# A nanobody against an ACB domain, edit by edit

A methionine on a target helix sits among several binder side chains at this site, with a phenylalanine, a proline, leucines and lysines nearby. The target is a eukaryotic ACB domain-containing protein, and the binder is a 123-residue nanobody with three binding loops, CDR1 to CDR3. All structures and binding effects here are computed, and would need experiments to confirm them.

Target sequence: MSAQSESFQKAVEDSKKLTSKPGPTELLELYALYKVGTGEDFSKATAPGMFDMKGKAKYNAWKKVAEEDKLTPEAAQAKYVELVEKLKGTYGYDANKVPETVGA

Starting binder sequence: EVQLVESGGGVVQPGGSLRLSCAASGFSIDDYVLYWYRQAAGIERELIAAIDIFNITAYVDSVKGRFTISRDNSENTMYLQMNSLRAEDTGLYYCARDRKAFRSLEPNKELIWGQGTLVTVSS

Backbone model:
């Protein structure tokens, strides 16, 4: 439902072209801002199981942004853009990089 | 090639201790959730412990307080410290990792397995 700004869409693509890997906390923050920025409804989120370690980390990060910070989708998109620009400075950025492949 | 190799299994008396190692090659463990499973004769493999990239852990009740999962990213190795061992802990112990990296943040339904190391608890 939430419209995505052009700057948000660009930030999503840029985040896949960093030359060094951001830390786990930064990646979870990007994830949480993305979920809220795209309009995902946290009230419909399924609580993860005991051994779903990745799921627990993602769920808690999303909950913080949605229920504690109470960001609107628009505010989350703006913060996402801001965070990606900061990460490009810290970790490096290559516009020609092929996006990072998962599970290699 | 991606490879997980367990070691440290052996025969030990009840109440004893063993430390299992899971040496990884072909990938860096710092980006993956890692697991220990075990399999007793005649039953399915049982997930007993997990550790994520923040060193947050989870255990099944039957091993909680007796077993400790840990990881050393500089040695690219995961460990399982097993104390107060019981006869029912006998089995083949496997390490495993998620197929997908933690940083992908995508759900993971598949595992990559080691070959296993045998633990026998008997007098």
């Amino acid at each position: 439902m939430s419209a995505q700004s052009e700057s948000f869409q660009k930030a999503v693509e840029d985040s896949k072209k960093l030359t060094s890997k951001p830390g786990p906390t930064e990646l979870l923050e990007l994830y949480a801002l993305y979920k809220v920025g795209t309009g995902e409804d946290f009230s419909k989120a399924t609580a993860p199981g005991m051994f779903d370690m990745k799921g627990k980390a993602k769920y808690n990060a999303w909950k913080k942004v949605a229920e504690e910070d109470k960001l609107t989708p628009e505010a989350a998109q703006a913060k996402y853009v801001e965070l990606v620009e900061k990460l490009k400075g810290t970790y490096g950025y290559d516009a020609n990089k092929v996006p990072e492949t998962v599970g290699a | 090639e991606v490879q997980l190799v367990e070691s440290g299994g052996g025969v030990v008396q009840p109440g004893g201790s063993l430390r299992l190692s899971c040496a990884a090659s072909g990938f860096s463990i710092d980006d993956y959730v890692l697991y220990w499973y075990r399999q007793a004769a005649g039953i399915e493999r049982e997930l007993i412990a997990a550790i994520d990239i923040f060193n947050i852990t989870a255990y099944v009740d039957s091993v909680k307080g007796r077993f400790t999962i840990s990881r050393d990213n500089s040695e690219n190795t995961m460990y399982l410290q097993m104390n107060s061992l019981r006869a029912e802990d006998t089995g083949l112990y496997y390490c495993a990792r998620d197929r997908k990296a933690f940083r992908s943040l995508e759900p993971n339904k598949e595992l990559i397995w080691g070959q296993g190391t045998l633990v026998t608890v008997s007098s």

Each design edits the running best, initially the starting binder, and is compared with it. Edited residues always belong to the binder.

## CDR3 and CDR2 against the helices

What does leucine 105 to tyrosine do to binding? This CDR3 leucine rests against target Tyr31 and Lys58, with a backbone hydrogen bond to the latter.

Predicted binding is greatly reduced. No reliable bound arrangement emerges, so contacts cannot explain why, though burying tyrosine's polar hydroxyl may be costly.

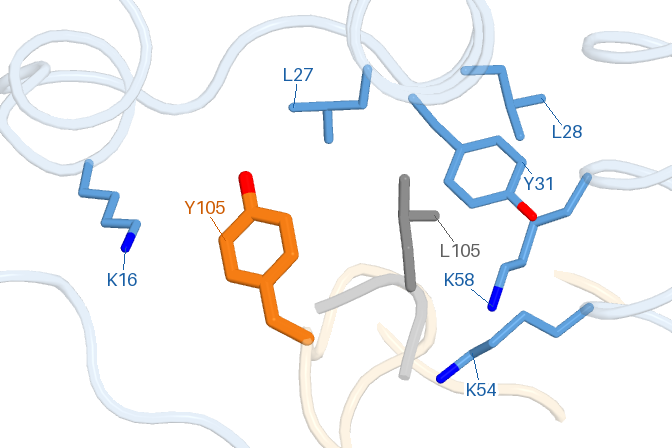
Leucine 105 to tyrosine is overlaid on the earlier pose, old side chain gray and new orange, with target residues including Tyr31 and Lys58 in blue. These views use one predicted model apiece and draw its polar contacts as dashes; a bond that most other predictions lack is treated as absent in the text.

How does phenylalanine 54 to leucine stack up against the running best? The CDR2 ring lies against target Pro24 and Leu28.

It is predicted to fall behind. Leucine only grazes target Thr25 and Leu28, suggesting that the broad ring fits better, although binder Ser104 gains a hydrogen bond to target Lys54.

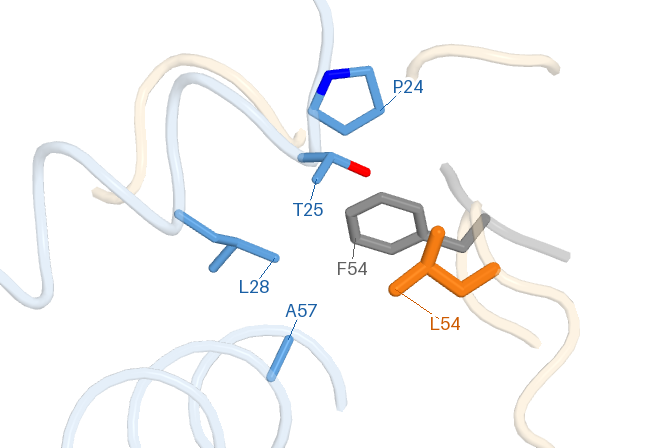
Phenylalanine 54 to leucine appears beside target Pro24, Thr25 and Leu28.

What comes of arginine 103 to tyrosine? The CDR3 arginine contacts target Leu27 and Lys21, despite sharing the lysine's positive charge.

Modelled binding is impaired. Tyrosine keeps both contacts and removes the like-charge pairing, so the contacts leave the loss unexplained.

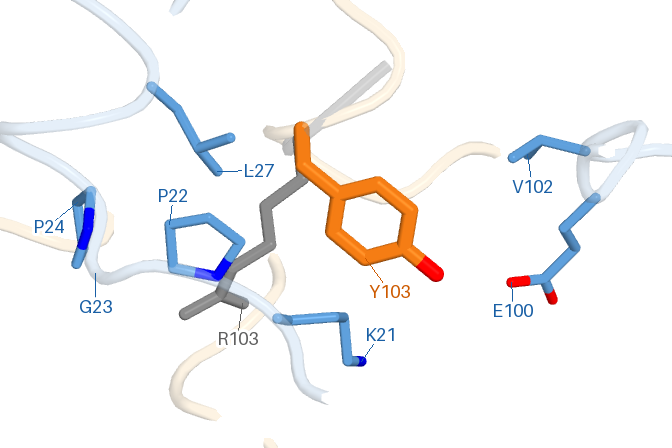
Arginine 103 to tyrosine appears near target Lys21, Pro24 and Leu27.

Is leucine 105 to asparagine predicted to strengthen binding? It replaces the side chain touching target Tyr31 and Lys58.

No, the prediction is weaker binding. Asparagine holds no lasting contact, and backbone hydrogen bonding to target Lys54 shifts from binder Glu106 to Phe102 and Ser104. A small polar amide probably cannot replace the hydrophobic packing.

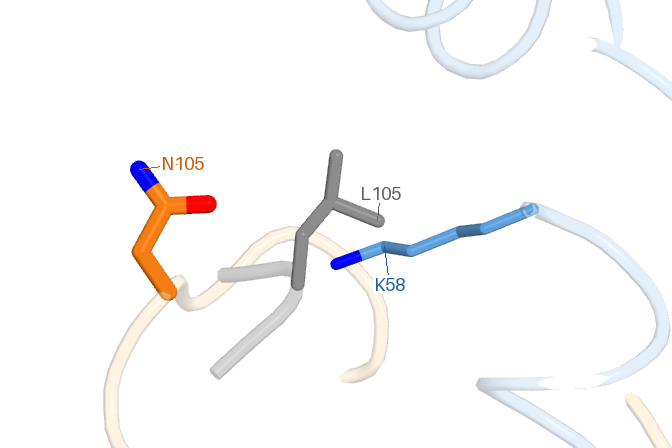
Leucine 105 to asparagine appears with target Lys58, the old binder overlaid on the new pose.

Would alanine 101 to glycine, together with arginine 103 to tyrosine, raise or lower binding? The alanine has a backbone hydrogen bond to target Lys54, while the arginine meets target Lys21 and Leu27.

The pair is expected to lower it. Glycine keeps the bond and binder Ser104 adds another, but tyrosine only brushes target Lys21, Pro22 and Leu27. The tyrosine edit also loses alone, so glycine's share is unclear.

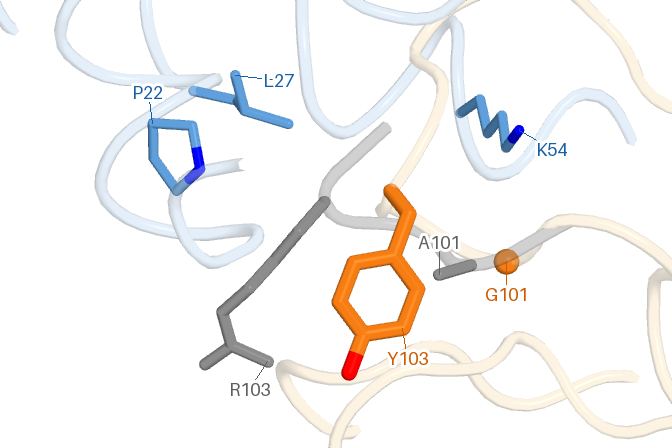
Alanine 101 to glycine and arginine 103 to tyrosine appear with target Pro22, Leu27 and Lys54, the old binder overlaid on the new pose.

## Around target Met53

What follows from valine 33 to phenylalanine? This CDR1 valine sits against target Met53.

Computed binding drops sharply, and the design finds no dependable pose. The ring may be too bulky for a space shared with several binder side chains.

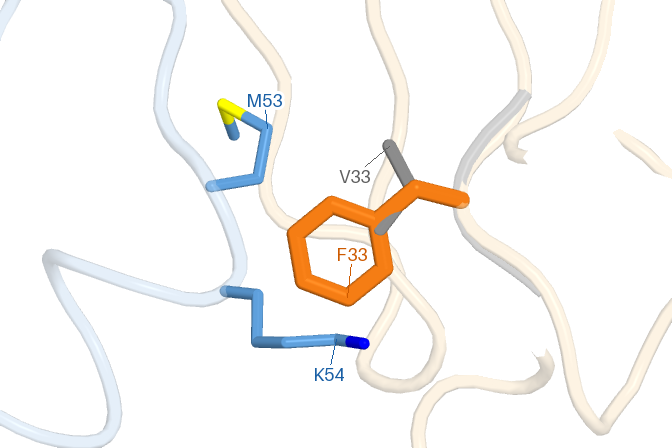
Valine 33 to phenylalanine is overlaid on the earlier pose beside target Met53 and Lys54.

Where does alanine 50 to serine stand against the running best? This CDR2 alanine also touches target Met53.

Behind it, by prediction. Serine contacts target Phe51 instead, and its hydroxyl probably suits these nonpolar neighbours poorly.

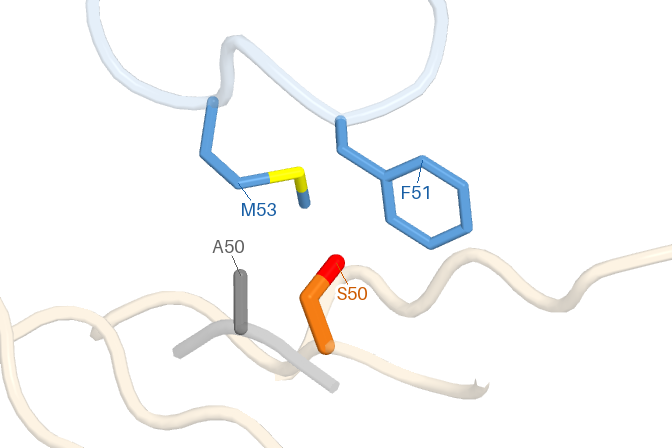
Alanine 50 to serine appears with target Phe51 and Met53.

## CDR3, CDR2 and the target's lysines

How does alanine 101 to glutamate turn out? The alanine's contact is its backbone hydrogen bond to target Lys54.

Predicted binding improves, and this becomes the running best. The bond persists, and binder Ser104 also bonds to that lysine. Binder Arg103 reaches target Pro24, binder Ala58 trades target Met53 for Met50, and binder Leu105 leaves target Tyr31. Negative charge may suit this lysine-rich surface, although no new salt bridge appears.

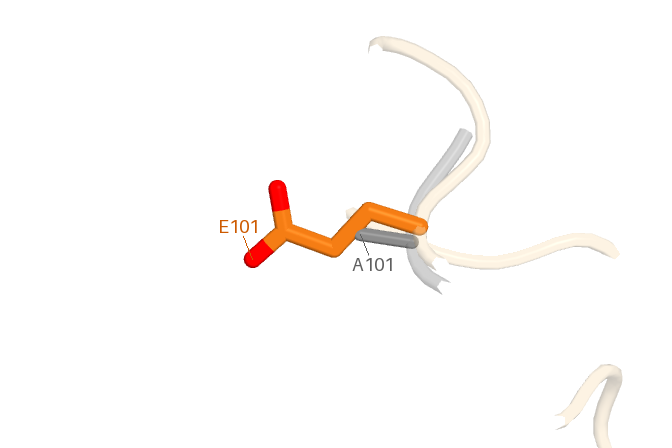
Alanine 101 to glutamate appears with the old binder overlaid on the new pose and no target residue near enough to draw.

Does isoleucine 56 to aspartate, with arginine 103 to tyrosine, give stronger predicted binding? The CDR2 isoleucine touches target Met53, and the arginine touches target Lys21, Pro24 and Leu27.

No, predicted binding is far weaker. Aspartate scarcely reaches the methionine, tyrosine only skims target Lys54 and Lys58, and binder Ser104 loses its hydrogen bond. Lost packing at both positions probably contributes, but the effects cannot be separated.

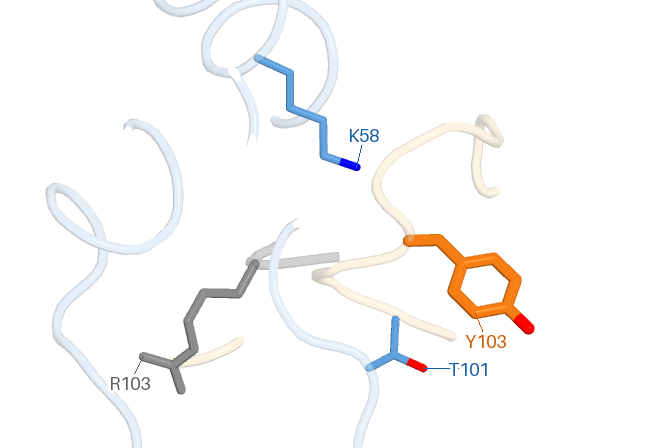
Arginine 103 to tyrosine appears with target Lys58 and Thr101, the old binder overlaid on the new pose.

Should leucine 105 to phenylalanine raise or lower binding? The leucine now lies against target Leu27, Leu28 and Lys58, with a backbone hydrogen bond to that lysine.

It is expected to raise it, and joins Glu101 in the running best. Phenylalanine keeps the packing without that bond, while binder Arg103 gains hydrogen bonds to the backbone of target Lys21 and Pro22. A nonpolar ring plausibly suits the leucines. That points to the hydroxyl as tyrosine's problem, though tyrosine is tested without binder Glu101.

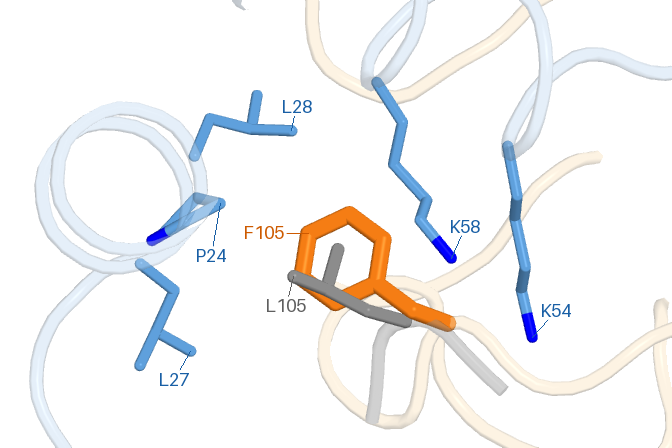
Leucine 105 to phenylalanine appears among target Leu27, Leu28, Lys54 and Lys58.

What is the effect of isoleucine 53 to valine plus serine 104 to aspartate? The CDR2 isoleucine contacts target Pro24, and the CDR3 serine hydrogen-bonds to target Lys54.

Modelled binding is enhanced, and both edits carry forward. Valine only grazes the proline, and aspartate lightly touches target Lys21 and Lys54. Binder Ala58 regains target Met53 and binder Phe105 adds target Lys54, while binder Val60 leaves target Phe51. Charge attraction may help, but neither edit can be credited alone.

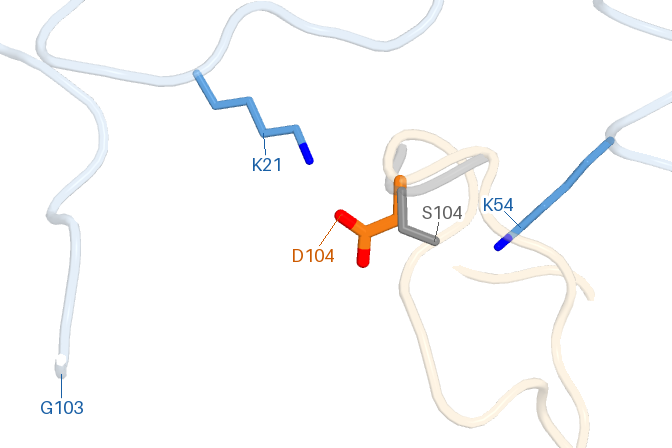
Serine 104 to aspartate appears near target Lys21 and Lys54.

## Along CDR2 and its neighbours

How does phenylalanine 54 to lysine compare with the running best? The ring covers target Pro24 and Leu28.

It is predicted to trail far behind, with no trustworthy pose. A flexible, charged chain is probably a poor substitute for a ring on this nonpolar patch.

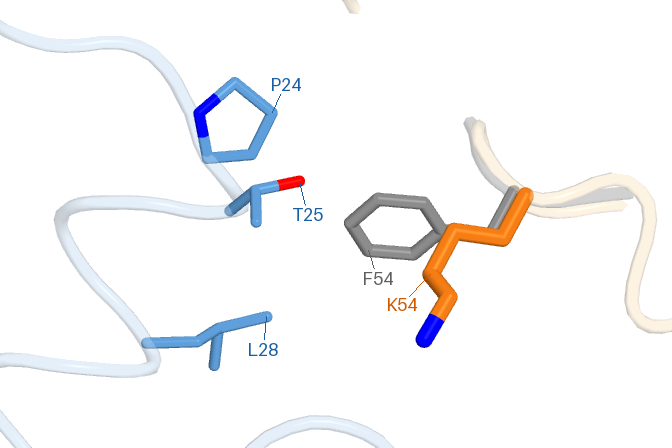
Phenylalanine 54 to lysine is overlaid on the earlier pose beside target Pro24, Thr25 and Leu28.

What results from valine 53 to tyrosine with phenylalanine 102 to tyrosine? The valine brushes target Pro24, and the CDR3 phenylalanine contacts target Pro24, Lys54 and Ala57.

Computed binding is severely impaired. Both tyrosines pack against the target, and binder Asp98 and Glu101 form salt bridges with target Lys54 and Lys21, respectively. However, binder Arg103 loses both bonds to the target backbone, and binder Ala58 leaves target Met53. Those losses may outweigh the gains, and either edit could be responsible.

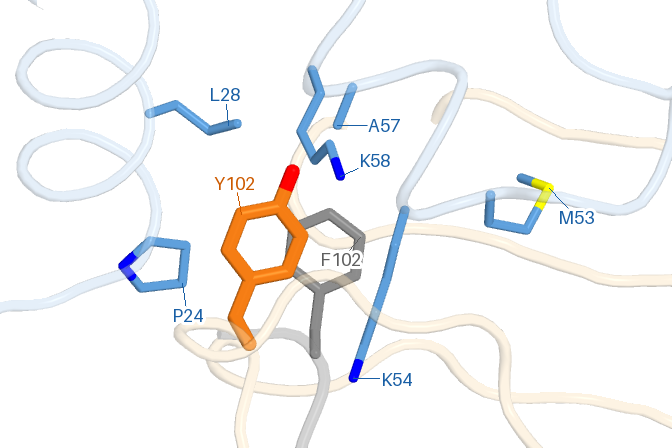
Phenylalanine 102 to tyrosine appears among target Pro24, Leu28, Lys54 and Ala57.

Is aspartate 52 to leucine expected to tighten binding? The aspartate lies against target Met53.

No, modelled binding is much weaker. Leucine keeps that contact and binder Ile56 and Val60 gain others, while binder Ala58 loses target Met50. The contacts do not explain so large a drop; perhaps aspartate helps shape CDR2.

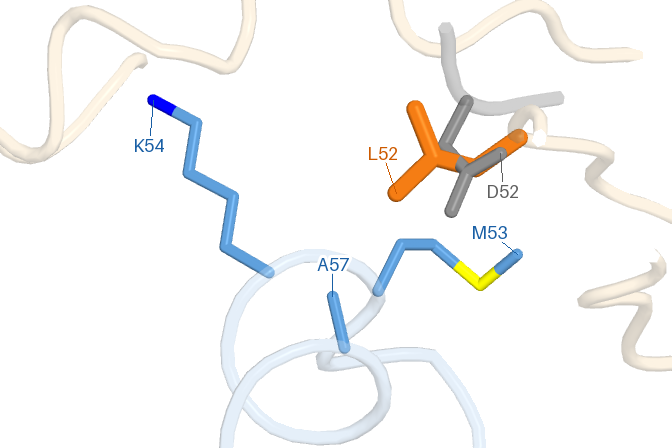
Aspartate 52 to leucine appears with target Met53, Lys54 and Ala57.

Would threonine 57 to alanine move binding up or down? The threonine only skims target Met53 and Lys56.

Neither: predicted binding is about level, and the running best stays. Alanine still brushes the methionine, suggesting that threonine's extra atoms contribute little.

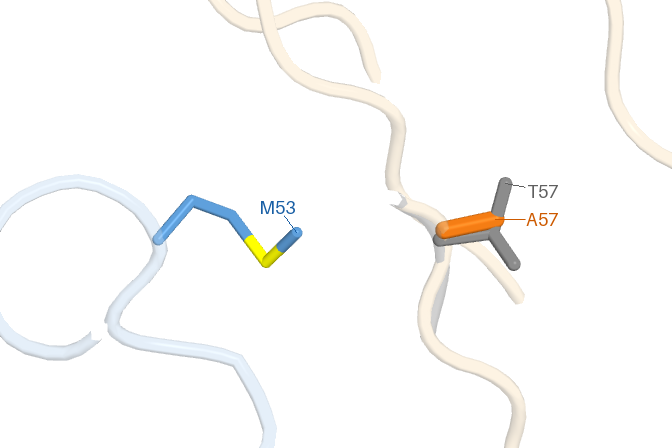
Threonine 57 to alanine appears beside target Met53.

What do tyrosine 59 to glycine and aspartate 98 to alanine do together? The CDR2 tyrosine lightly touches target Met50 and Phe51, and the CDR3 aspartate grazes target Lys54.

They reduce predicted binding. Glycine keeps the faint contacts, and alanine has no lasting one. Binder Phe54 and Val60 gain packing, but binder Phe105 and Glu106 lose their hold on target Lys54. Either replaced residue may support loop shape.

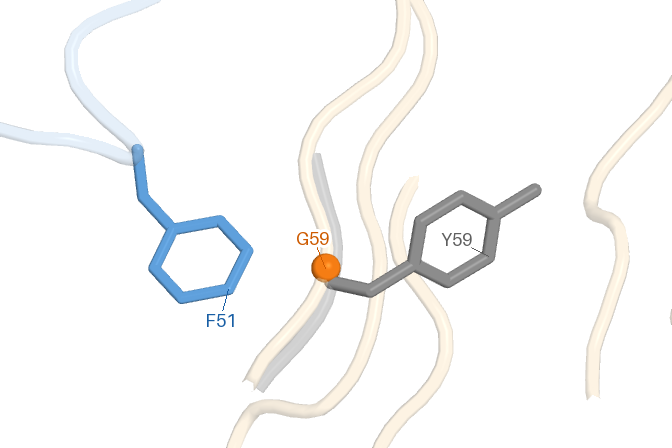
Tyrosine 59 to glycine appears beside target Phe51.

## The whole interface

The best design overall combines isoleucine 53 to valine, alanine 101 to glutamate, serine 104 to aspartate and leucine 105 to phenylalanine. Its predicted binding is far better than the start's, and its interface is modelled with confidence.

Its sequence: EVQLVESGGGVVQPGGSLRLSCAASGFSIDDYVLYWYRQAAGIERELIAAIDVFNITAYVDSVKGRFTISRDNSENTMYLQMNSLRAEDTGLYYCARDRKEFRDFEPNKELIWGQGTLVTVSS

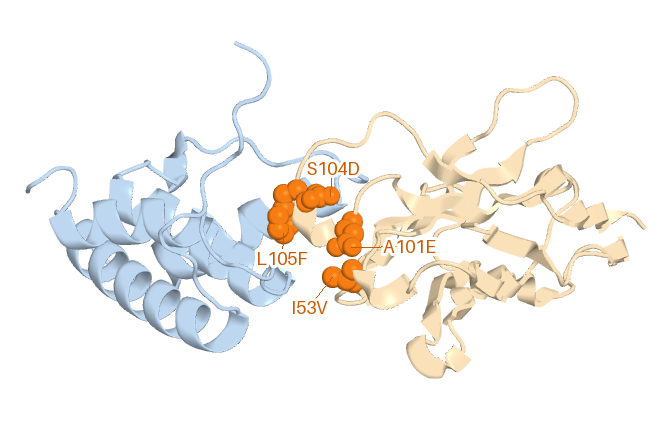
The whole complex shows the target in pale blue and the binder in pale orange, with side chains that differ from the start as orange spheres.

What does this target want from a binder?

Around target Phe51 and Met53, the predictions favor a mostly nonpolar cradle of binder Val33, Leu47, Ala50, Ile56 and Ala58, completed by Asp52. On the helices, they favor phenylalanines at binder positions 54, 102 and 105, together covering target Pro24, Leu27, Leu28 and nearby lysines.

They also favor binder Arg103 bonding to the backbone of target Lys21 and Pro22, backbone hydrogen bonds from binder positions 101 and 106 to target Lys54, and an acidic side chain at binder position 101 and possibly 104.

In the binder, they disfavor a bulky ring at 33, serine at 50, leucine at 52, leucine or lysine at 54, tyrosine at 103, and tyrosine or asparagine at 105.